# Nanobody designs against UPF0102 protein DRI71_00315

The target is UPF0102 protein DRI71_00315 from Bacteroidota.

Target sequence: MINRKRIGDRGEDNAVNFLLANGYEVLQRNFRFGRGEVDIIAQKSEILVFIEVKTRKNTNYGYPETFLSEPQQERIHLAAEEYVIQNKWQGNIRFDIISILWDADTSNFEHFEDAF

Starting nanobody, numbered sequentially along the chain: QVQLVESGGGLVQAGGSLRLSCAASGFTSSNYIAHWYRQAPGKEREWVAAITSRGARTHYADSVKGRFTISRDNAKNTVYLQMNSLKPEDTAVYYCNVIAPTGGSSYLSYWGQGTQVTVSS

All structures and binding outcomes here are computational predictions, and none has been measured.

## 1. G55L

We begin in the binder's CDR2, where G55 makes no steady contact with the target. The G55L variant looks like a far better binder in the prediction and becomes the baseline. The leucine packs against target L78, while neighbouring R54 gains contacts with target H77 and E81. The likely benefit is a new hydrophobic contact that also settles the loop against the helix.

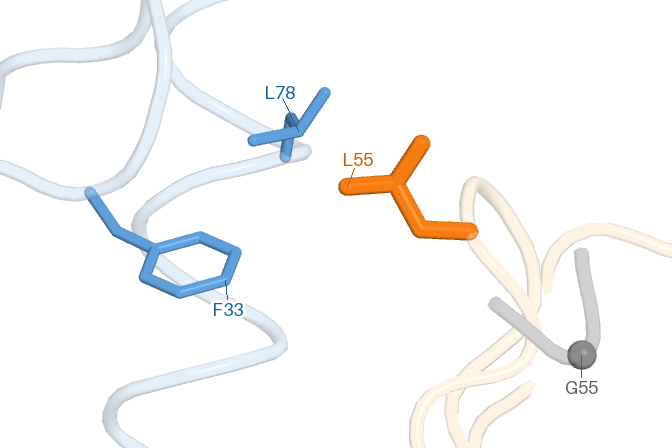
G55L near target F33 and L78, with the old binder laid onto the new pose; the old side chain is gray, the new one orange and target residues blue. Each close-up shows one of several predicted models, with close polar atoms joined by dashes; some don't hold up in repeat predictions, and the text doesn't count them.

## 2. R57G

R57, also in CDR2, lies against target F33 and E82 and forms a salt bridge with the latter. The prediction for R57G points to a loss of affinity, so the arginine stays. Glycine has no lasting contact here. Binder I33 picks up target I85, but that apparently cannot replace the lost packing and charge pair.

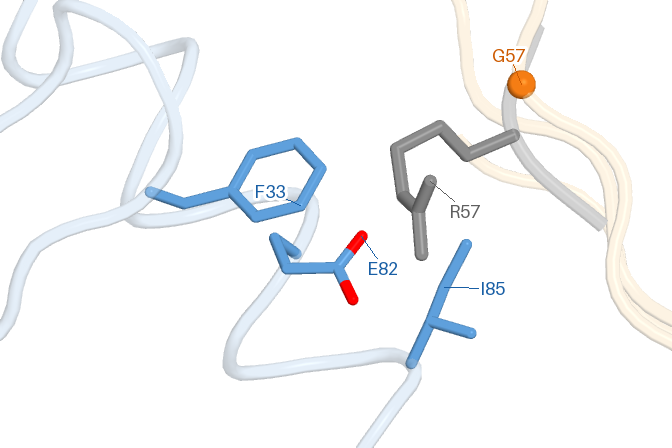
R57G with target F33, E82 and I85.

## 3. I99K

In CDR3, I99 packs against target W89, Q90 and I93. The sequence containing I99K is predicted to bind far more loosely, and we keep isoleucine. Lysine reaches target V84, W89 and Q90 and hydrogen-bonds to the W89 backbone. However, binder H35 loses its own bond to that backbone, and binder Y37 its bond to Q90. A polar group probably disrupts this partly hydrophobic site.

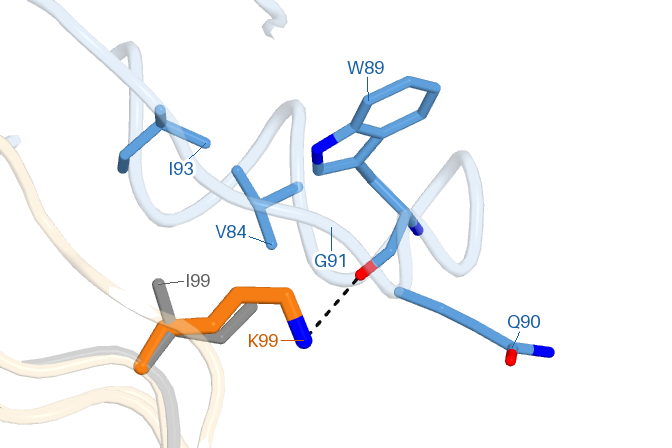
I99K with target V84, W89, Q90, G91 and I93.

## 4. S106A

S106 in CDR3 hydrogen-bonds to target D114 through both backbone and side chain. The S106A variant is expected to bind about as tightly as the baseline and is not carried forward. Alanine preserves only the backbone bond, which suggests that the hydroxyl contributes little.

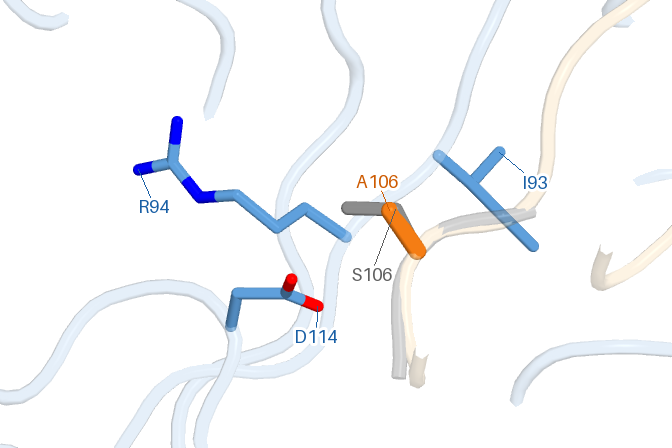
S106A with target I93, R94 and D114.

## 5. S109P

Further along CDR3, S109 bonds to the backbone of target Q90, rests against G91 and uses its own backbone to bond to N92. Bearing S109P, the binder is predicted to bind much less strongly, so serine remains. Proline has neither a hydroxyl nor an amide hydrogen and keeps only the G91 contact. Binder H35 and I99 also lose contacts with target W89, so the fit to this whole loop seems to depend on the serine.

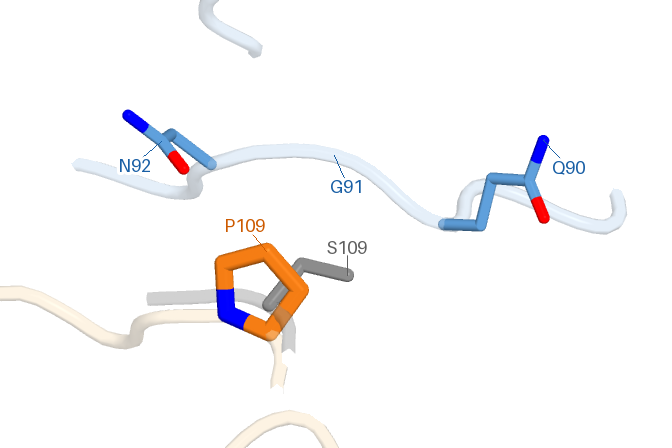
S109P with target Q90, G91 and N92.

## 6. I33N

The binder's I33, in CDR1, sits against E81 and V84 on the target helix. Following I33N, the modelled complex shows severely impaired binding, and the baseline stands. No reliable pose emerges, so I cannot describe new contacts. Asparagine is plausibly a poor substitute for a branched hydrocarbon beside a valine.

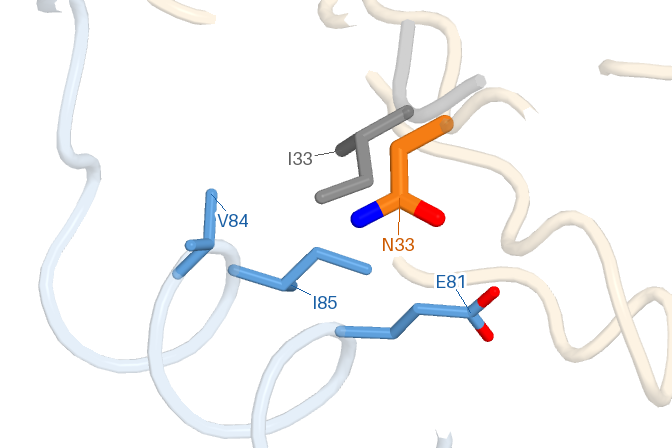
I33N with target E81, V84 and I85.

## 7. R57E

This change reverses the charge of R57, which packs on target F33 and pairs with E82. R57E looks like a worse binder than the baseline in the model and is dropped. Glutamate still touches F33 but puts a negative charge beside E82. Both replacements at this position remove the salt bridge and fare worse, so that pairing probably matters.

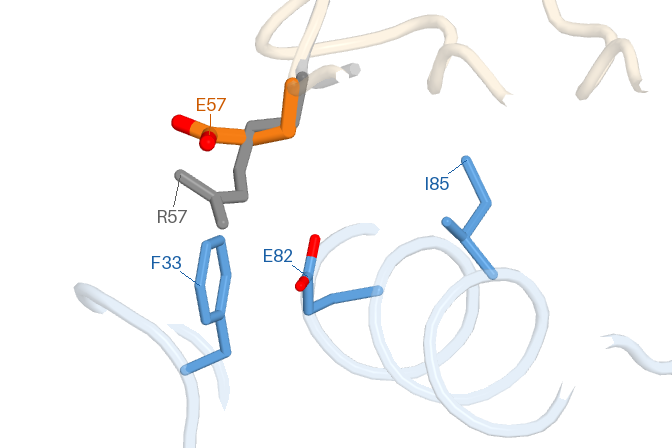
R57E with target F33, E82 and I85.

## 8. T52K

T52 in CDR2 packs against target E81 and I85. For T52K the calculation flags a large affinity loss, and threonine is retained. The complex cannot be modelled with confidence. Although a lysine near acidic residues sounds attractive, my guess is that there is too little room for it this close to the helix.

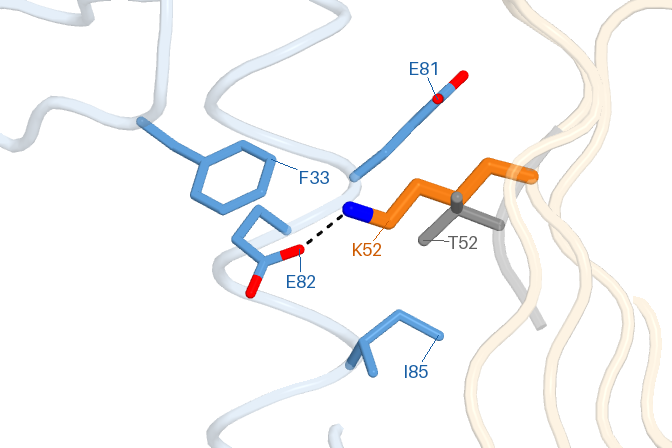
T52K with target F33, E81, E82 and I85.

## 9. S109E

We return to S109, which contacts target Q90, G91 and N92. The sequence with S109E is computed to bind far more loosely, leaving the baseline unchanged. Glutamate keeps the N92 bond, packs on Q90 and G91, and bonds to the G91 backbone instead of that of Q90. As with proline, binder H35 and I99 lose contacts with target W89. The site seems to need a small hydrogen-bond donor aimed at the Q90 backbone.

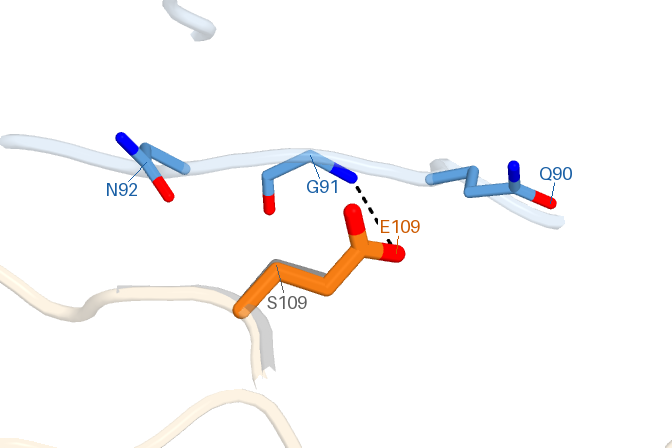
S109E with target Q90, G91 and N92.

## 10. S53G

S53 in CDR2 hydrogen-bonds to target E81 through both its backbone and its hydroxyl. The S53G variant is predicted to bind more tightly and joins G55L in the baseline. The backbone bond survives, binder H35 gains packing on target K88, and binder S105 loses a bond to target D114. These contacts do not clearly explain the gain; glycine may let the loop adopt a more comfortable conformation.

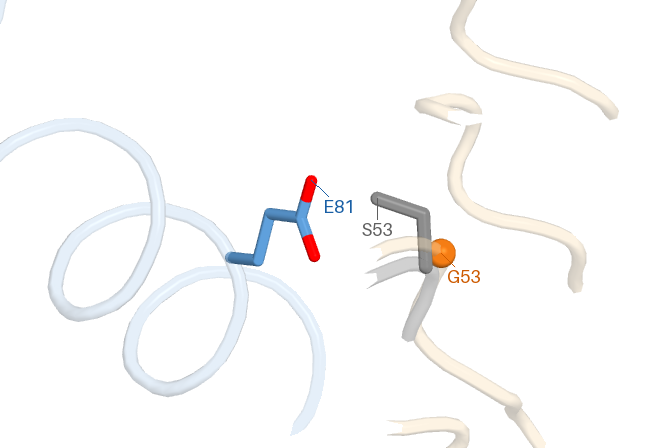
S53G with target E81.

## 11. N31Y

N31 in CDR1 only grazes target E81. With N31Y, the binder is expected to bind less strongly, so we keep asparagine. Tyrosine makes no more of E81 than its predecessor did, and binder S105 regains a bond to target D114. Nothing in those contacts accounts for the loss.

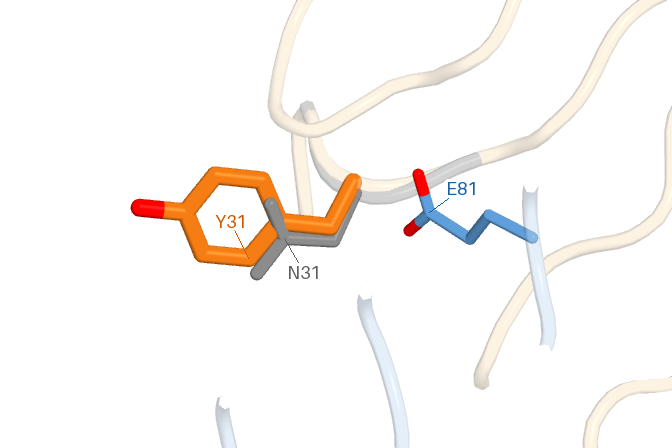
N31Y with target E81.

## 12. S105G

S105 in CDR3 rests against target D114 and hydrogen-bonds to its backbone. Following S105G, the complex shows improved binding in the prediction, and the baseline now carries G55L+S53G+S105G. The glycine forms a backbone-to-backbone hydrogen bond with target F95. Removing the side chain probably lets CDR3 lie along this strand, extending the pairing between binder Y107 and target I93.

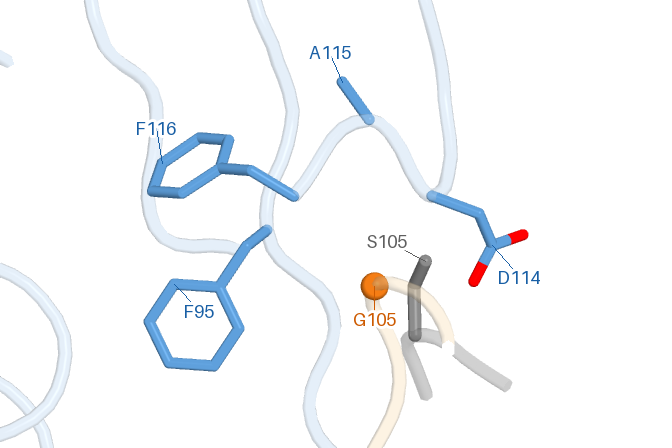
S105G with target F95, D114, A115 and F116.

## 13. R54S

R54 in CDR2 forms salt bridges with target E74 and E81, packs along H77, L78 and E81, and bonds to E81 through its backbone. R54S looks like a weaker binder in the model and is set aside. Serine still touches L78 and bonds to E81 through backbone and side chain, but both salt bridges and the H77 contact disappear. This acidic helix face appears to reward arginine's reach and charge.

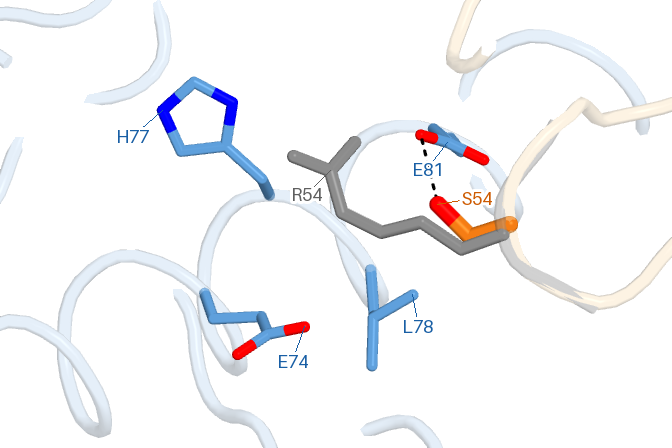
R54S with target E74, H77, L78 and E81.

## 14. I33F

Here a larger hydrophobic residue replaces binder I33, which packs on target E81 and V84. The prediction for I33F is lower affinity, so isoleucine stays. The ring keeps both contacts and adds target I93, but binder R57 loses its packing on target E82, and binder I99 its packing on W89. The extra bulk may push the surfaces apart. Taken with I33N, this suggests that both size and hydrophobicity count.

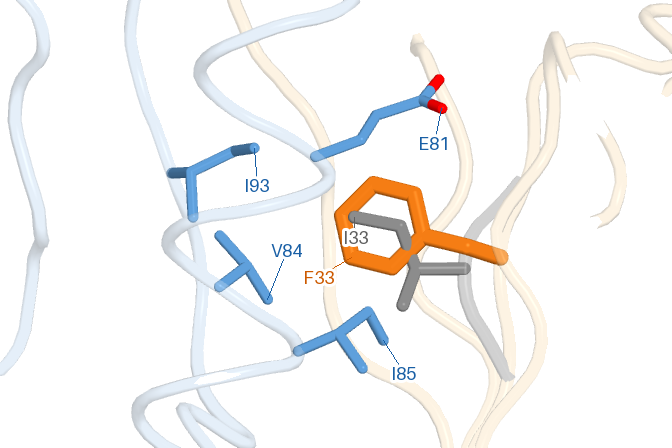
I33F with target E81, V84, I85 and I93.

## 15. S106R

In the current baseline, S106 has one hydrogen bond to target D114. The sequence containing S106R is predicted to bind with roughly unchanged tightness, and the change is not kept. Arginine packs on target I47, R94 and D114 and forms a salt bridge with D114, but sits close to the positive R94. Attraction and repulsion may cancel, or, since alanine is also neutral, this side chain may simply matter little.

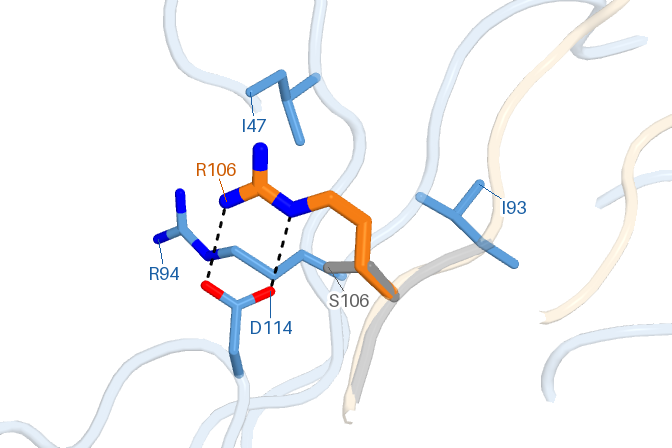
S106R with target I47, I93, R94 and D114.

## 16. Y107I

Y107 in CDR3 packs against target H77, I93 and F95, hydrogen-bonds to H77 and pairs its backbone with that of I93. The Y107I variant is expected to bind far less tightly than the baseline, so tyrosine remains. Isoleucine keeps the I93 and F95 contacts but no longer reaches H77. Binder G105 also loses its bond to target F95, and binder S106 its bond to D114. The tyrosine probably bridges helix and strand, holding the neighbouring CDR3 residues in place.

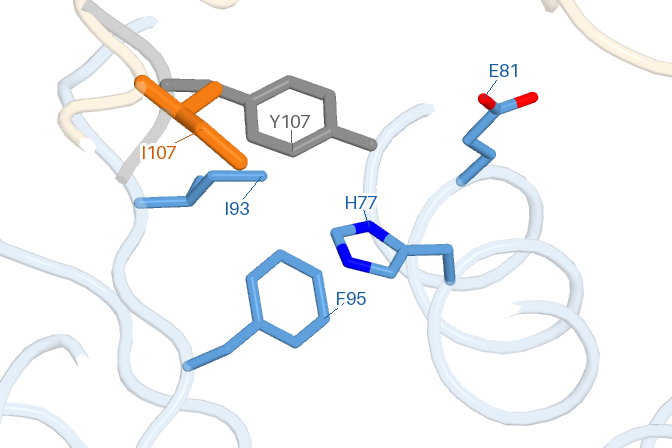
Y107I with target H77, E81, I93 and F95.

## 17. I99N

I99 in CDR3 now packs on target W89 and Q90. Bearing I99N, the binder is predicted to bind less strongly, and the baseline is unchanged. Asparagine bonds to the backbone of target G91 and touches I93, but leaves W89 and Q90. Binder H35 loses its contacts with target K88 and W89, and binder N97 its bond to Q90. As with lysine, a new hydrogen bond seems poor compensation for disturbing the network around this loop.

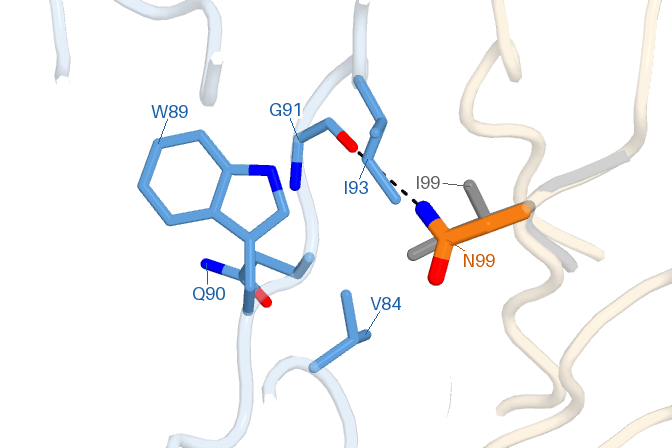
I99N with target V84, W89, Q90, G91 and I93.

## What the target wants from a binder

The best design is G55L+S53G+S105G. It has a confidently modelled interface and is predicted to bind far better than the starting nanobody.

Final sequence: QVQLVESGGGLVQAGGSLRLSCAASGFTSSNYIAHWYRQAPGKEREWVAAITGRLARTHYADSVKGRFTISRDNAKNTVYLQMNSLKPEDTAVYYCNVIAPTGGGSYLSYWGQGTQVTVSS

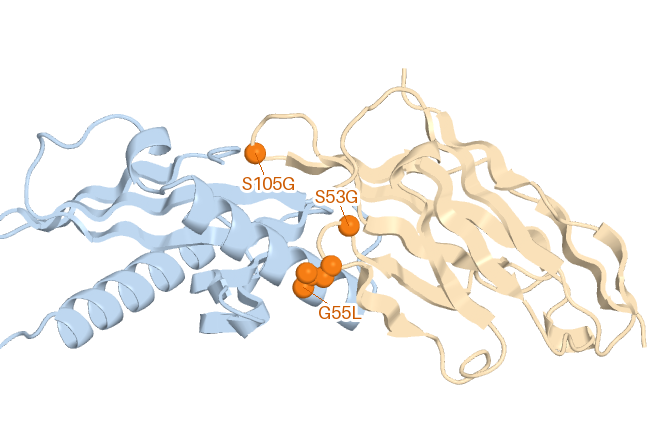
The whole final complex, with the target pale blue, the binder pale orange and the positions changed from the start as orange spheres.

Along the target helix, the predictions favor positive charge combined with closely fitted hydrophobic packing. Binder R54 pairs with target E74 and E81, and binder R57 with E82. Binder L55 covers target L78, giving the largest predicted gain, while binder I33 supplies a medium-sized aliphatic group against V84. Binder position 52 prefers threonine to lysine, and position 53 does better as glycine.

At the target loop from K88 to N92, the predictions favor hydrophobic I99 and small, polar S109 in the binder, alongside hydrogen bonds from H35, Y37 and N97. Every replacement at 99 or 109 costs H35 its bond to target W89. At the adjoining strand, they favor backbone pairing through binder G105 and Y107, with the tyrosine also reaching target H77. Binder position 106 tolerates serine, alanine or arginine.

The predictions argue against removing either CDR2 arginine, putting polar residues at binder positions 33 or 99, adding bulk at 31, 33 or 52, and replacing S109 or Y107. An extra contact is little help when it comes at the expense of those already holding the interface together.